How does a small protein hold on to a surface made largely of leucine, isoleucine and methionine, with polar and charged groups scattered among them? Greasy side chains offer plenty to bury but little sense of direction, while polar groups set a direction but are costly to bury without a partner. Here that surface belongs to a bacterial DNA-binding helix-turn-helix (HTH) domain-containing protein.

The target sequence is: MIDEKAKEIEKALLELDRMFLKGEEGKIYHIMIDALDKSLIKNMLMVTFGNQIKAARLLGINRNTLRAKIRRLGISLSEAKL

The starting binder, a 77-residue minibinder, is: MEFKELYKEFEELVKELKDKAPLVKPFYEIFIKILDYYDELSEEGIVDPEIAEFMKINSLEEGIEFLEKLKEKLKNQ

Here is the predicted structure of the unmutated complex.
């Protein structure tokens, strides 16, 4: 199911983040996690025409989590056309 | 650039860096799951195959950019 695969990806990203916070390279792991998140979220906003409720549903996360990620990562729909 | 060329470049970067940085293996594993997810969206009829291909190309370009930056960082250390 699409919903289950999206949740597996989010779970893998969260587990990776928690595992690597202990390492000396914690900043690099966060940059890596952010790159994966940014790529995925930009694509979901593209295919949902900026509809964050639909994008969050496809990503298997709640709307508030998606909104926080969009702000933290600096994602903008107008910049997506660059 | 076509998907095949970008994917080959991406895999070459992963192969080059996996023994230099422990994070590259889990990065690759999650990245492949994301590409598979785009294909599944197309298979389920949620996006057209052309859009899924474009999503994969976009992610590859960003993944290559990340790995290139990592490679430069490791050279300076």

Every structure and outcome here is a computer prediction, and none comes from an experiment. The binder meets the target mainly through its second and third helices. Each candidate is compared with the baseline, the best design so far, and replacements are always in the binder.

What happens with P to K at position 26 and Y to L at position 37? In the second helix, the proline rests on target L16, while the tyrosine contacts target I2, K5, A6, I9 and M44 and hydrogen-bonds to the backbone of L58. The modelled interface deteriorates sharply, leaving no reliable pose. Leucine may be too small for the ring's space, though the lysine could also be responsible.

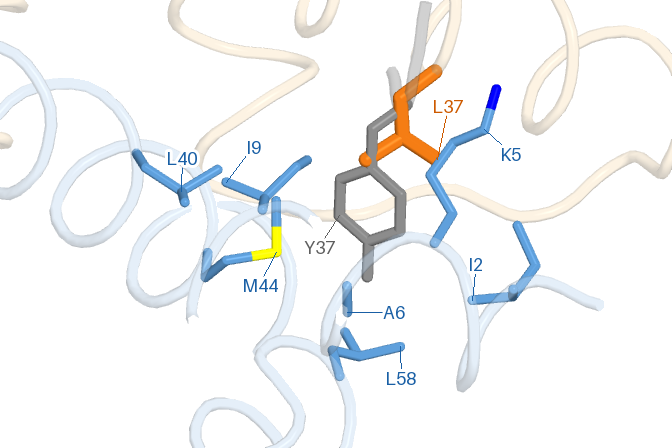
Y to L at position 37, overlaid on the baseline pose near target I2, I9 and M44, with the old side chain gray, the new one orange and target residues blue. Here and below, any dashes link polar atoms that lie close in one sampled model; the description keeps to bonds found in a majority of the models.

How about L to K at position 23, F to Y at 31 and L to I at 41? These second-helix residues touch, respectively, target I28, Y29 and M32; L36; and I2 and M44. The predicted loss is large, and the binder cannot be placed with confidence. A charge in the greasy patch at 23 is one plausible cause.

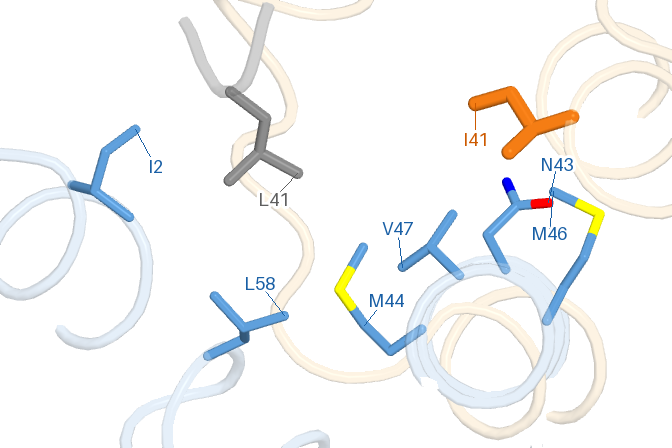
L to I at position 41, overlaid on the baseline pose near target I2 and M44.

Moving to the third helix, what of M to H at position 55 and E to Y at 62? The methionine lies against target N43 and V47, and the glutamate touches target S39 and pairs with K42. This candidate is far inferior by the score. No dependable pose emerges, so any clash from the two new rings is conjecture.

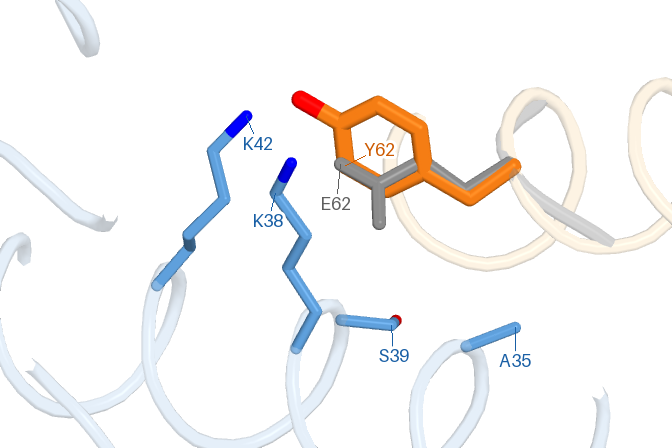
E to Y at position 62, overlaid on the baseline pose near target S39 and K42.

What follows from F to I at position 27, M to A at 55 and F to H at 66? Binder F27 covers target M32 and L36, M55 meets target N43 and V47, and F66 lies on target I31, M32 and A35. The set is predicted to be harmless, but no better, and the baseline stays. Isoleucine keeps only M32 and histidine only A35. Alanine retains the hydrogen bond to N43, which uses the binder's backbone. Binder I51 now reaches target V47, perhaps compensating for the shorter side chain.

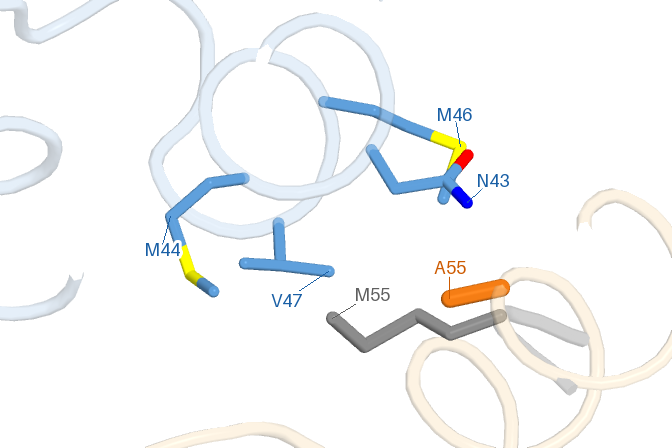
M to A at position 55, with target N43 and V47.

Suppose we make Y to F at position 37 and L to M at 41, where both old residues touch target I2 and M44 and the tyrosine bonds to the L58 backbone? The modelled interface improves, and this becomes the baseline. Phenylalanine gives up the hydrogen bond but keeps the packing and adds target L40, while methionine reaches L58. Binder E44 gains a bond to the target I2 backbone, though binder E40 loses its salt bridge to K5. This hydrophobic corner seems to value a ring more than a hydroxyl, but the two replacements share the credit.

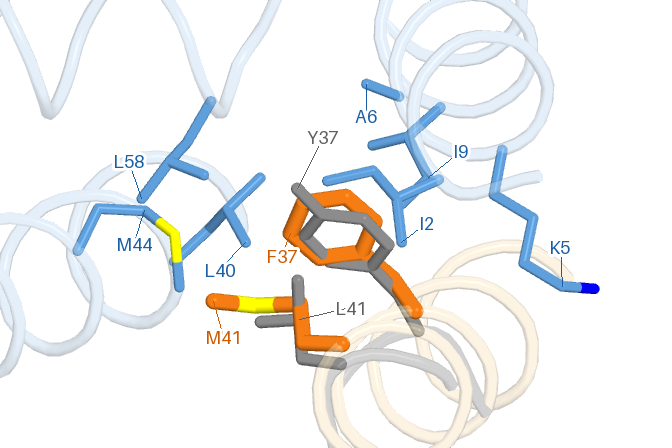
Y to F at position 37 and L to M at 41, with target I2, L40, M44 and L58.

What do F to Y at position 31 and I to T at 34 do? Both old residues press on target L36, and the isoleucine also on I9. The pair is predicted to diminish binding. Tyrosine still touches L36, while threonine keeps I9 and trades L36 for L40. Two new hydroxyls probably suit this nonpolar stretch poorly.

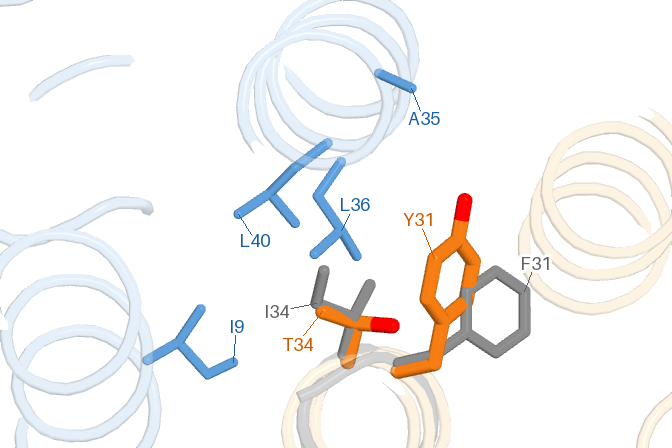
F to Y at position 31 and I to T at 34, with target I9, L36 and L40.

Now, how do P to Y at position 26, F to L at 27 and K to M at 33 fare? The proline sits on target L16, the phenylalanine on M32 and L36, and the lysine only grazes E8 and I9. The result is a large predicted loss. Yet tyrosine adds target M19, leucine keeps both partners, and methionine lies against E8, I9 and A12. Binder N58 loses its bond to target N43, but the contacts hardly explain so steep a fall.

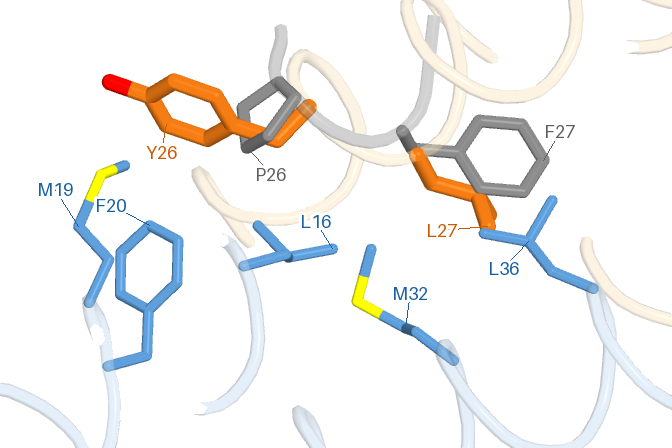
P to Y at position 26 and F to L at 27, with target L16, M19, M32 and L36.

What about I to F at position 30, Y to F at 38 and S to D at 59? Binder I30 nestles among target A12, L13, L16 and L36. Binder Y38 lies on target L40, N43 and M44, and both it and S59 hydrogen-bond to N43, the serine also to S39. The combination is predicted to be very harmful, with no trustworthy pose. Crowding at 30 or disrupted bonding around N43 could each account for it.

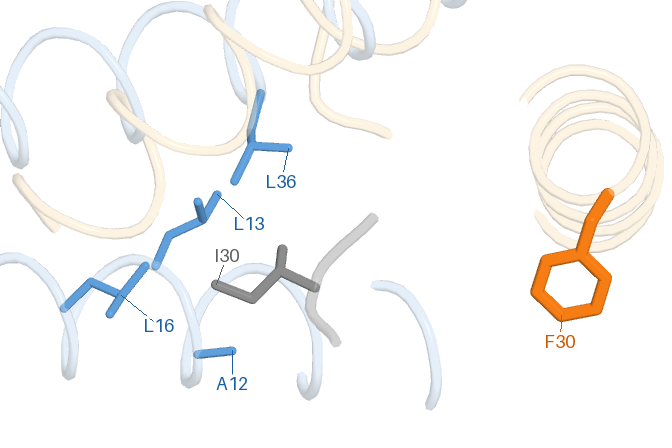
I to F at position 30, overlaid on the baseline pose near target A12, L13, L16 and L36.

And I to M at position 30, in that same pocket, with D to W at 36, which just brushes target K5? The modelled interface deteriorates badly, and the placement is uncertain. The pocket may prefer isoleucine's compact, branched shape, although the bulky tryptophan confounds the comparison.

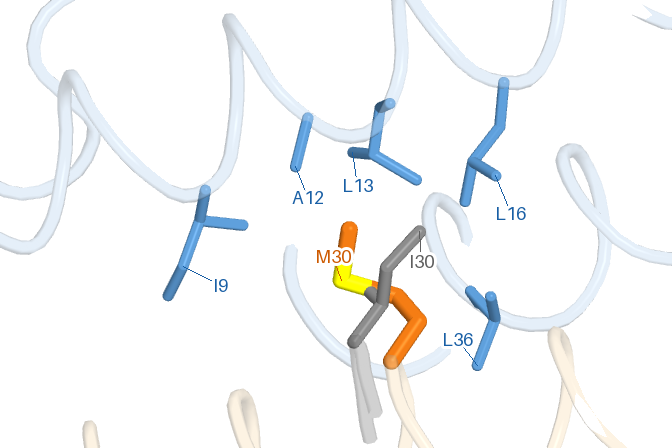
I to M at position 30, with target A12, L13, L16 and L36.

Where do F to L at position 31 and K to Y at 73 lead? The phenylalanine touches target L36, and the lysine, in the third helix, scarcely reaches target I28. They bring a predicted gain, and both are carried forward. Leucine preserves the L36 contact, suggesting that no ring is needed there. Tyrosine settles against I28, plausibly offering a broader nonpolar face than lysine does.

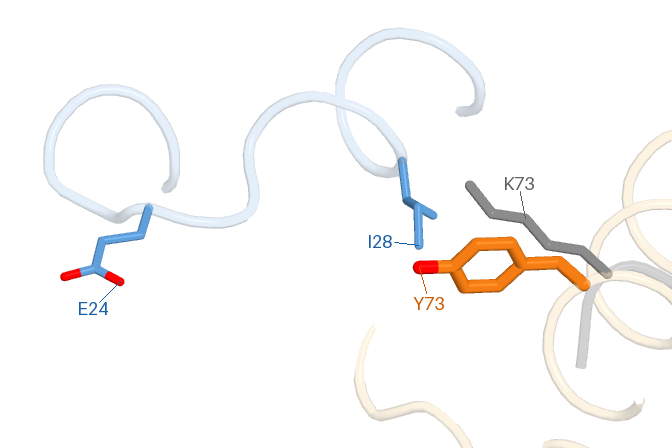
K to Y at position 73, with target E24 and I28.

What comes of F to Y at position 3, F to H at 27 and E to K at 65? Of these, only F27 steadily touches the target, at M32 and L36. The trio is predicted to boost binding and becomes the baseline. Histidine keeps both contacts, the other two stay off the interface, and binder K33 forms a salt bridge with target E8. That pairing may help, but the contacts do not show which replacement matters.

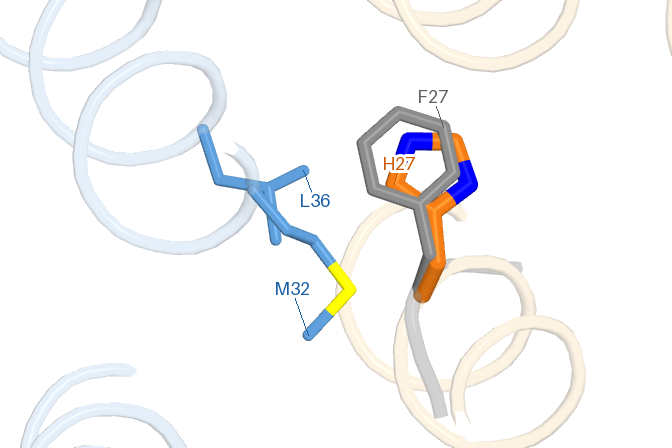
F to H at position 27, with target M32 and L36.

Consider P to V at position 26, I to S at 34 and E to P at 40: what would you expect? Binder P26 touches target L16, and I34 touches target I9 and L36. Binder E40 now bonds to the backbone of target M1 and I2 and again pairs with K5. The candidate is far inferior by the score and has no convincing pose. Serine removes hydrophobic bulk, and proline removes a charge and may distort the helix.

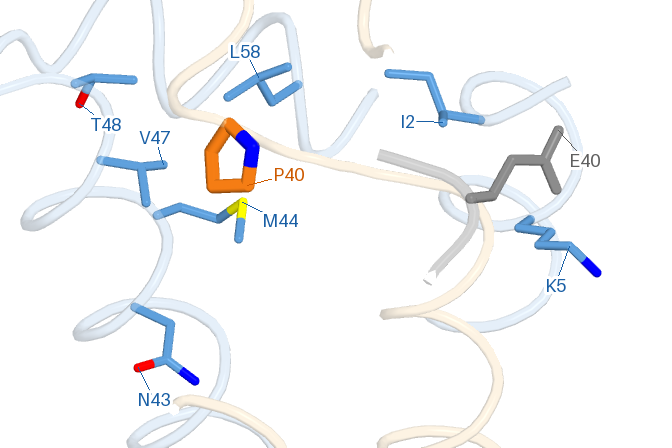
E to P at position 40, overlaid on the baseline pose near target I2 and K5.

How do I to M at position 46 and E to Q at 62 compare with the baseline? The isoleucine, in a loop, spans target I2 and L58, and the glutamate touches target S39. The modelled interface deteriorates. Glutamine adds target A35, but methionine holds only I2, and binder E44 loses its backbone partner. A looser fit around I2 and L58 is a possible reason.

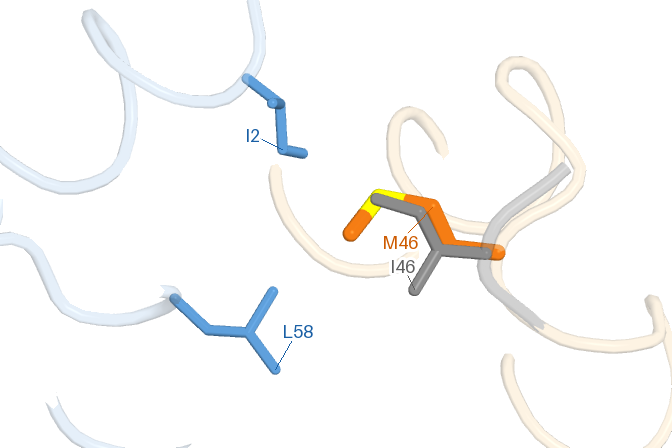
I to M at position 46, with target I2 and L58.

What if we combine L to F at position 23, K to R at 33 and E to L at 40? The leucine touches target I28, Y29 and M32, while the lysine and glutamate pair with target E8 and K5. The predicted loss is severe. Phenylalanine keeps its neighbours, but arginine makes only glancing contact, and leucine lies on target M1, I2 and K5 with no polar bonds. Losing both salt bridges probably contributes.

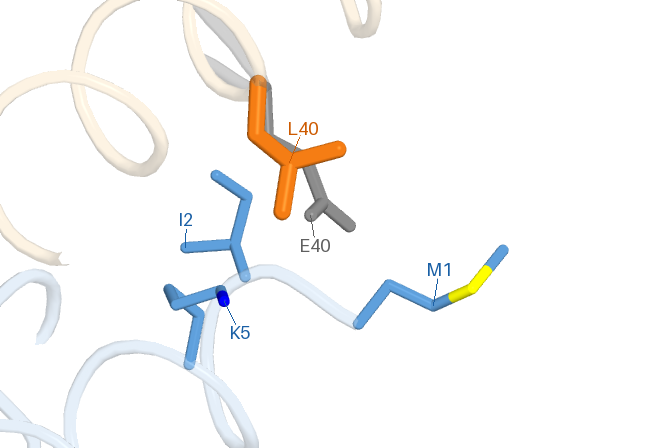
E to L at position 40, with target M1, I2 and K5.

Next, what of L to E at position 31, against target L36, and E to S at 40, the partner of target M1, I2 and K5? These are predicted to diminish binding greatly, and no firm pose remains. One likely buries a charge against leucine, while the other removes a charge that has a partner.

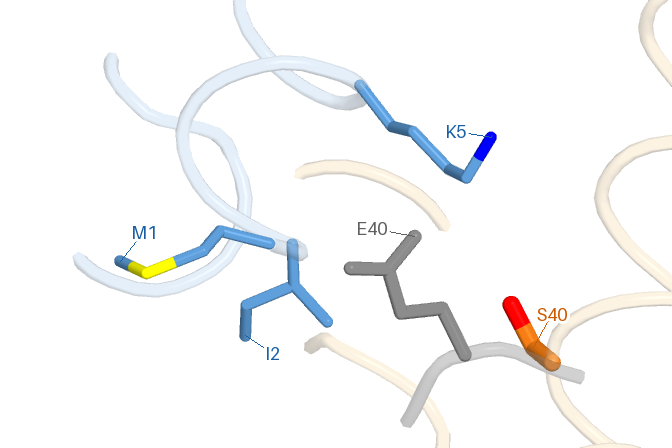
E to S at position 40, overlaid on the baseline pose near target M1, I2 and K5.

What is the effect of E to Y at position 44 and S to P at 59? The glutamate bonds to the backbone of target I2, and the serine to target S39 and N43. The modelled interface deteriorates steeply. Both new residues only skim the target, and binder H27 and L31 slip off target L36. Losing hydrogen bonds on both helices may let the whole binder shift.

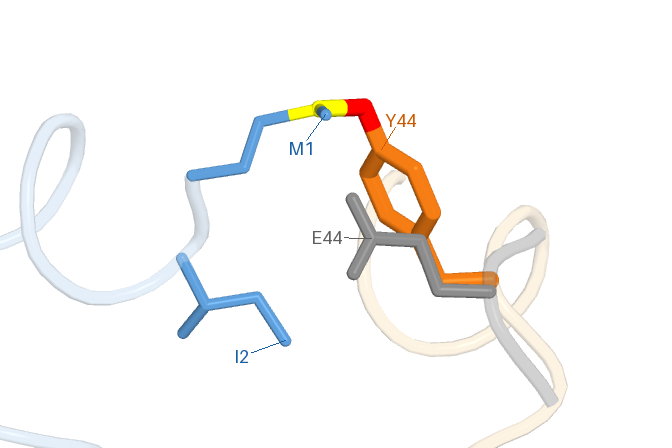
E to Y at position 44, with target M1 and I2.

How does the binder respond to I to L at position 34, Y to M at 38 and E to R at 40? The old residues engage, in turn, target I9 and L36; L40, N43 and M44; and M1, I2 and K5. The set is predicted to be strongly harmful, leaving the pose unresolved. Arginine may repel K5, and methionine cannot reproduce tyrosine's bond to N43.

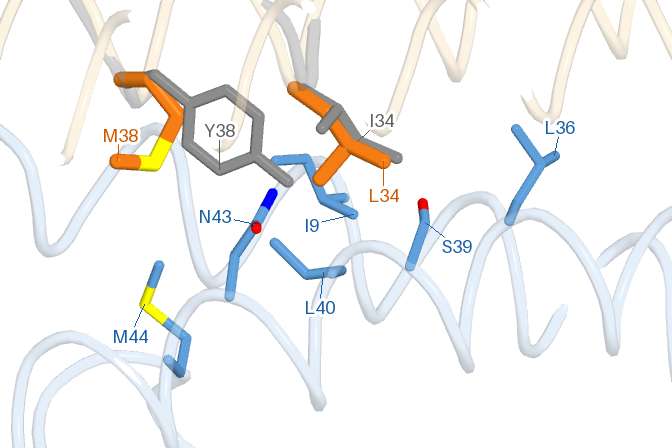
I to L at position 34 and Y to M at 38, overlaid on the baseline pose near target I9, L36 and N43.

The best design is therefore the one that adds Y3, H27 and K65 to F37, M41, L31 and Y73. It is far superior to the start by the score, and its interface is predicted with confidence.

Its sequence is: MEYKELYKEFEELVKELKDKAPLVKPHYEILIKILDFYDEMSEEGIVDPEIAEFMKINSLEEGIKFLEKLKEYLKNQ

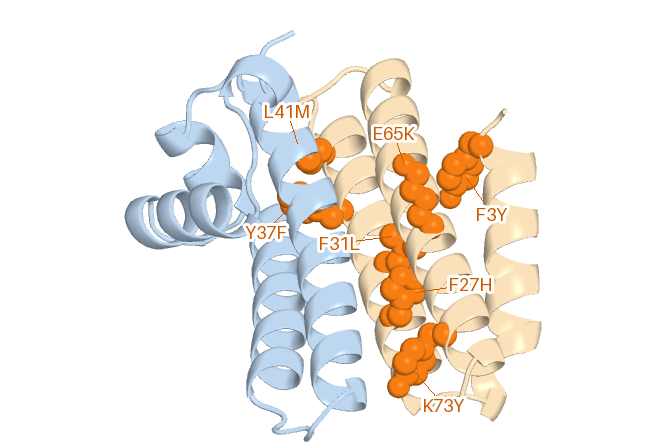
The final complex, with the target pale blue, the binder pale orange and side chains that differ from the start as orange spheres.

So what does this target want? Replacements came in groups, so each preference is an inference. The predictions favor a hydrophobic strip along the binder's second helix: L23, P26, I30, L31 and I34 against target I9, L16, M32 and L36, with histidine accepted at 27. They favor an aromatic ring at 37, with M41 and I46 nearby, for the corner formed by target I2, M44 and L58, and Y73 against target I28.

Around that strip, they favor matched polar partners: binder Y38, N58 and S59 for target N43, binder E40 and E44 for the start of the target chain, and binder K33 for target E8. They argue against charges at 23 or 31, small polar residues at 34, reshaping position 30, new prolines in the contact helices, and giving up the glutamate at 40.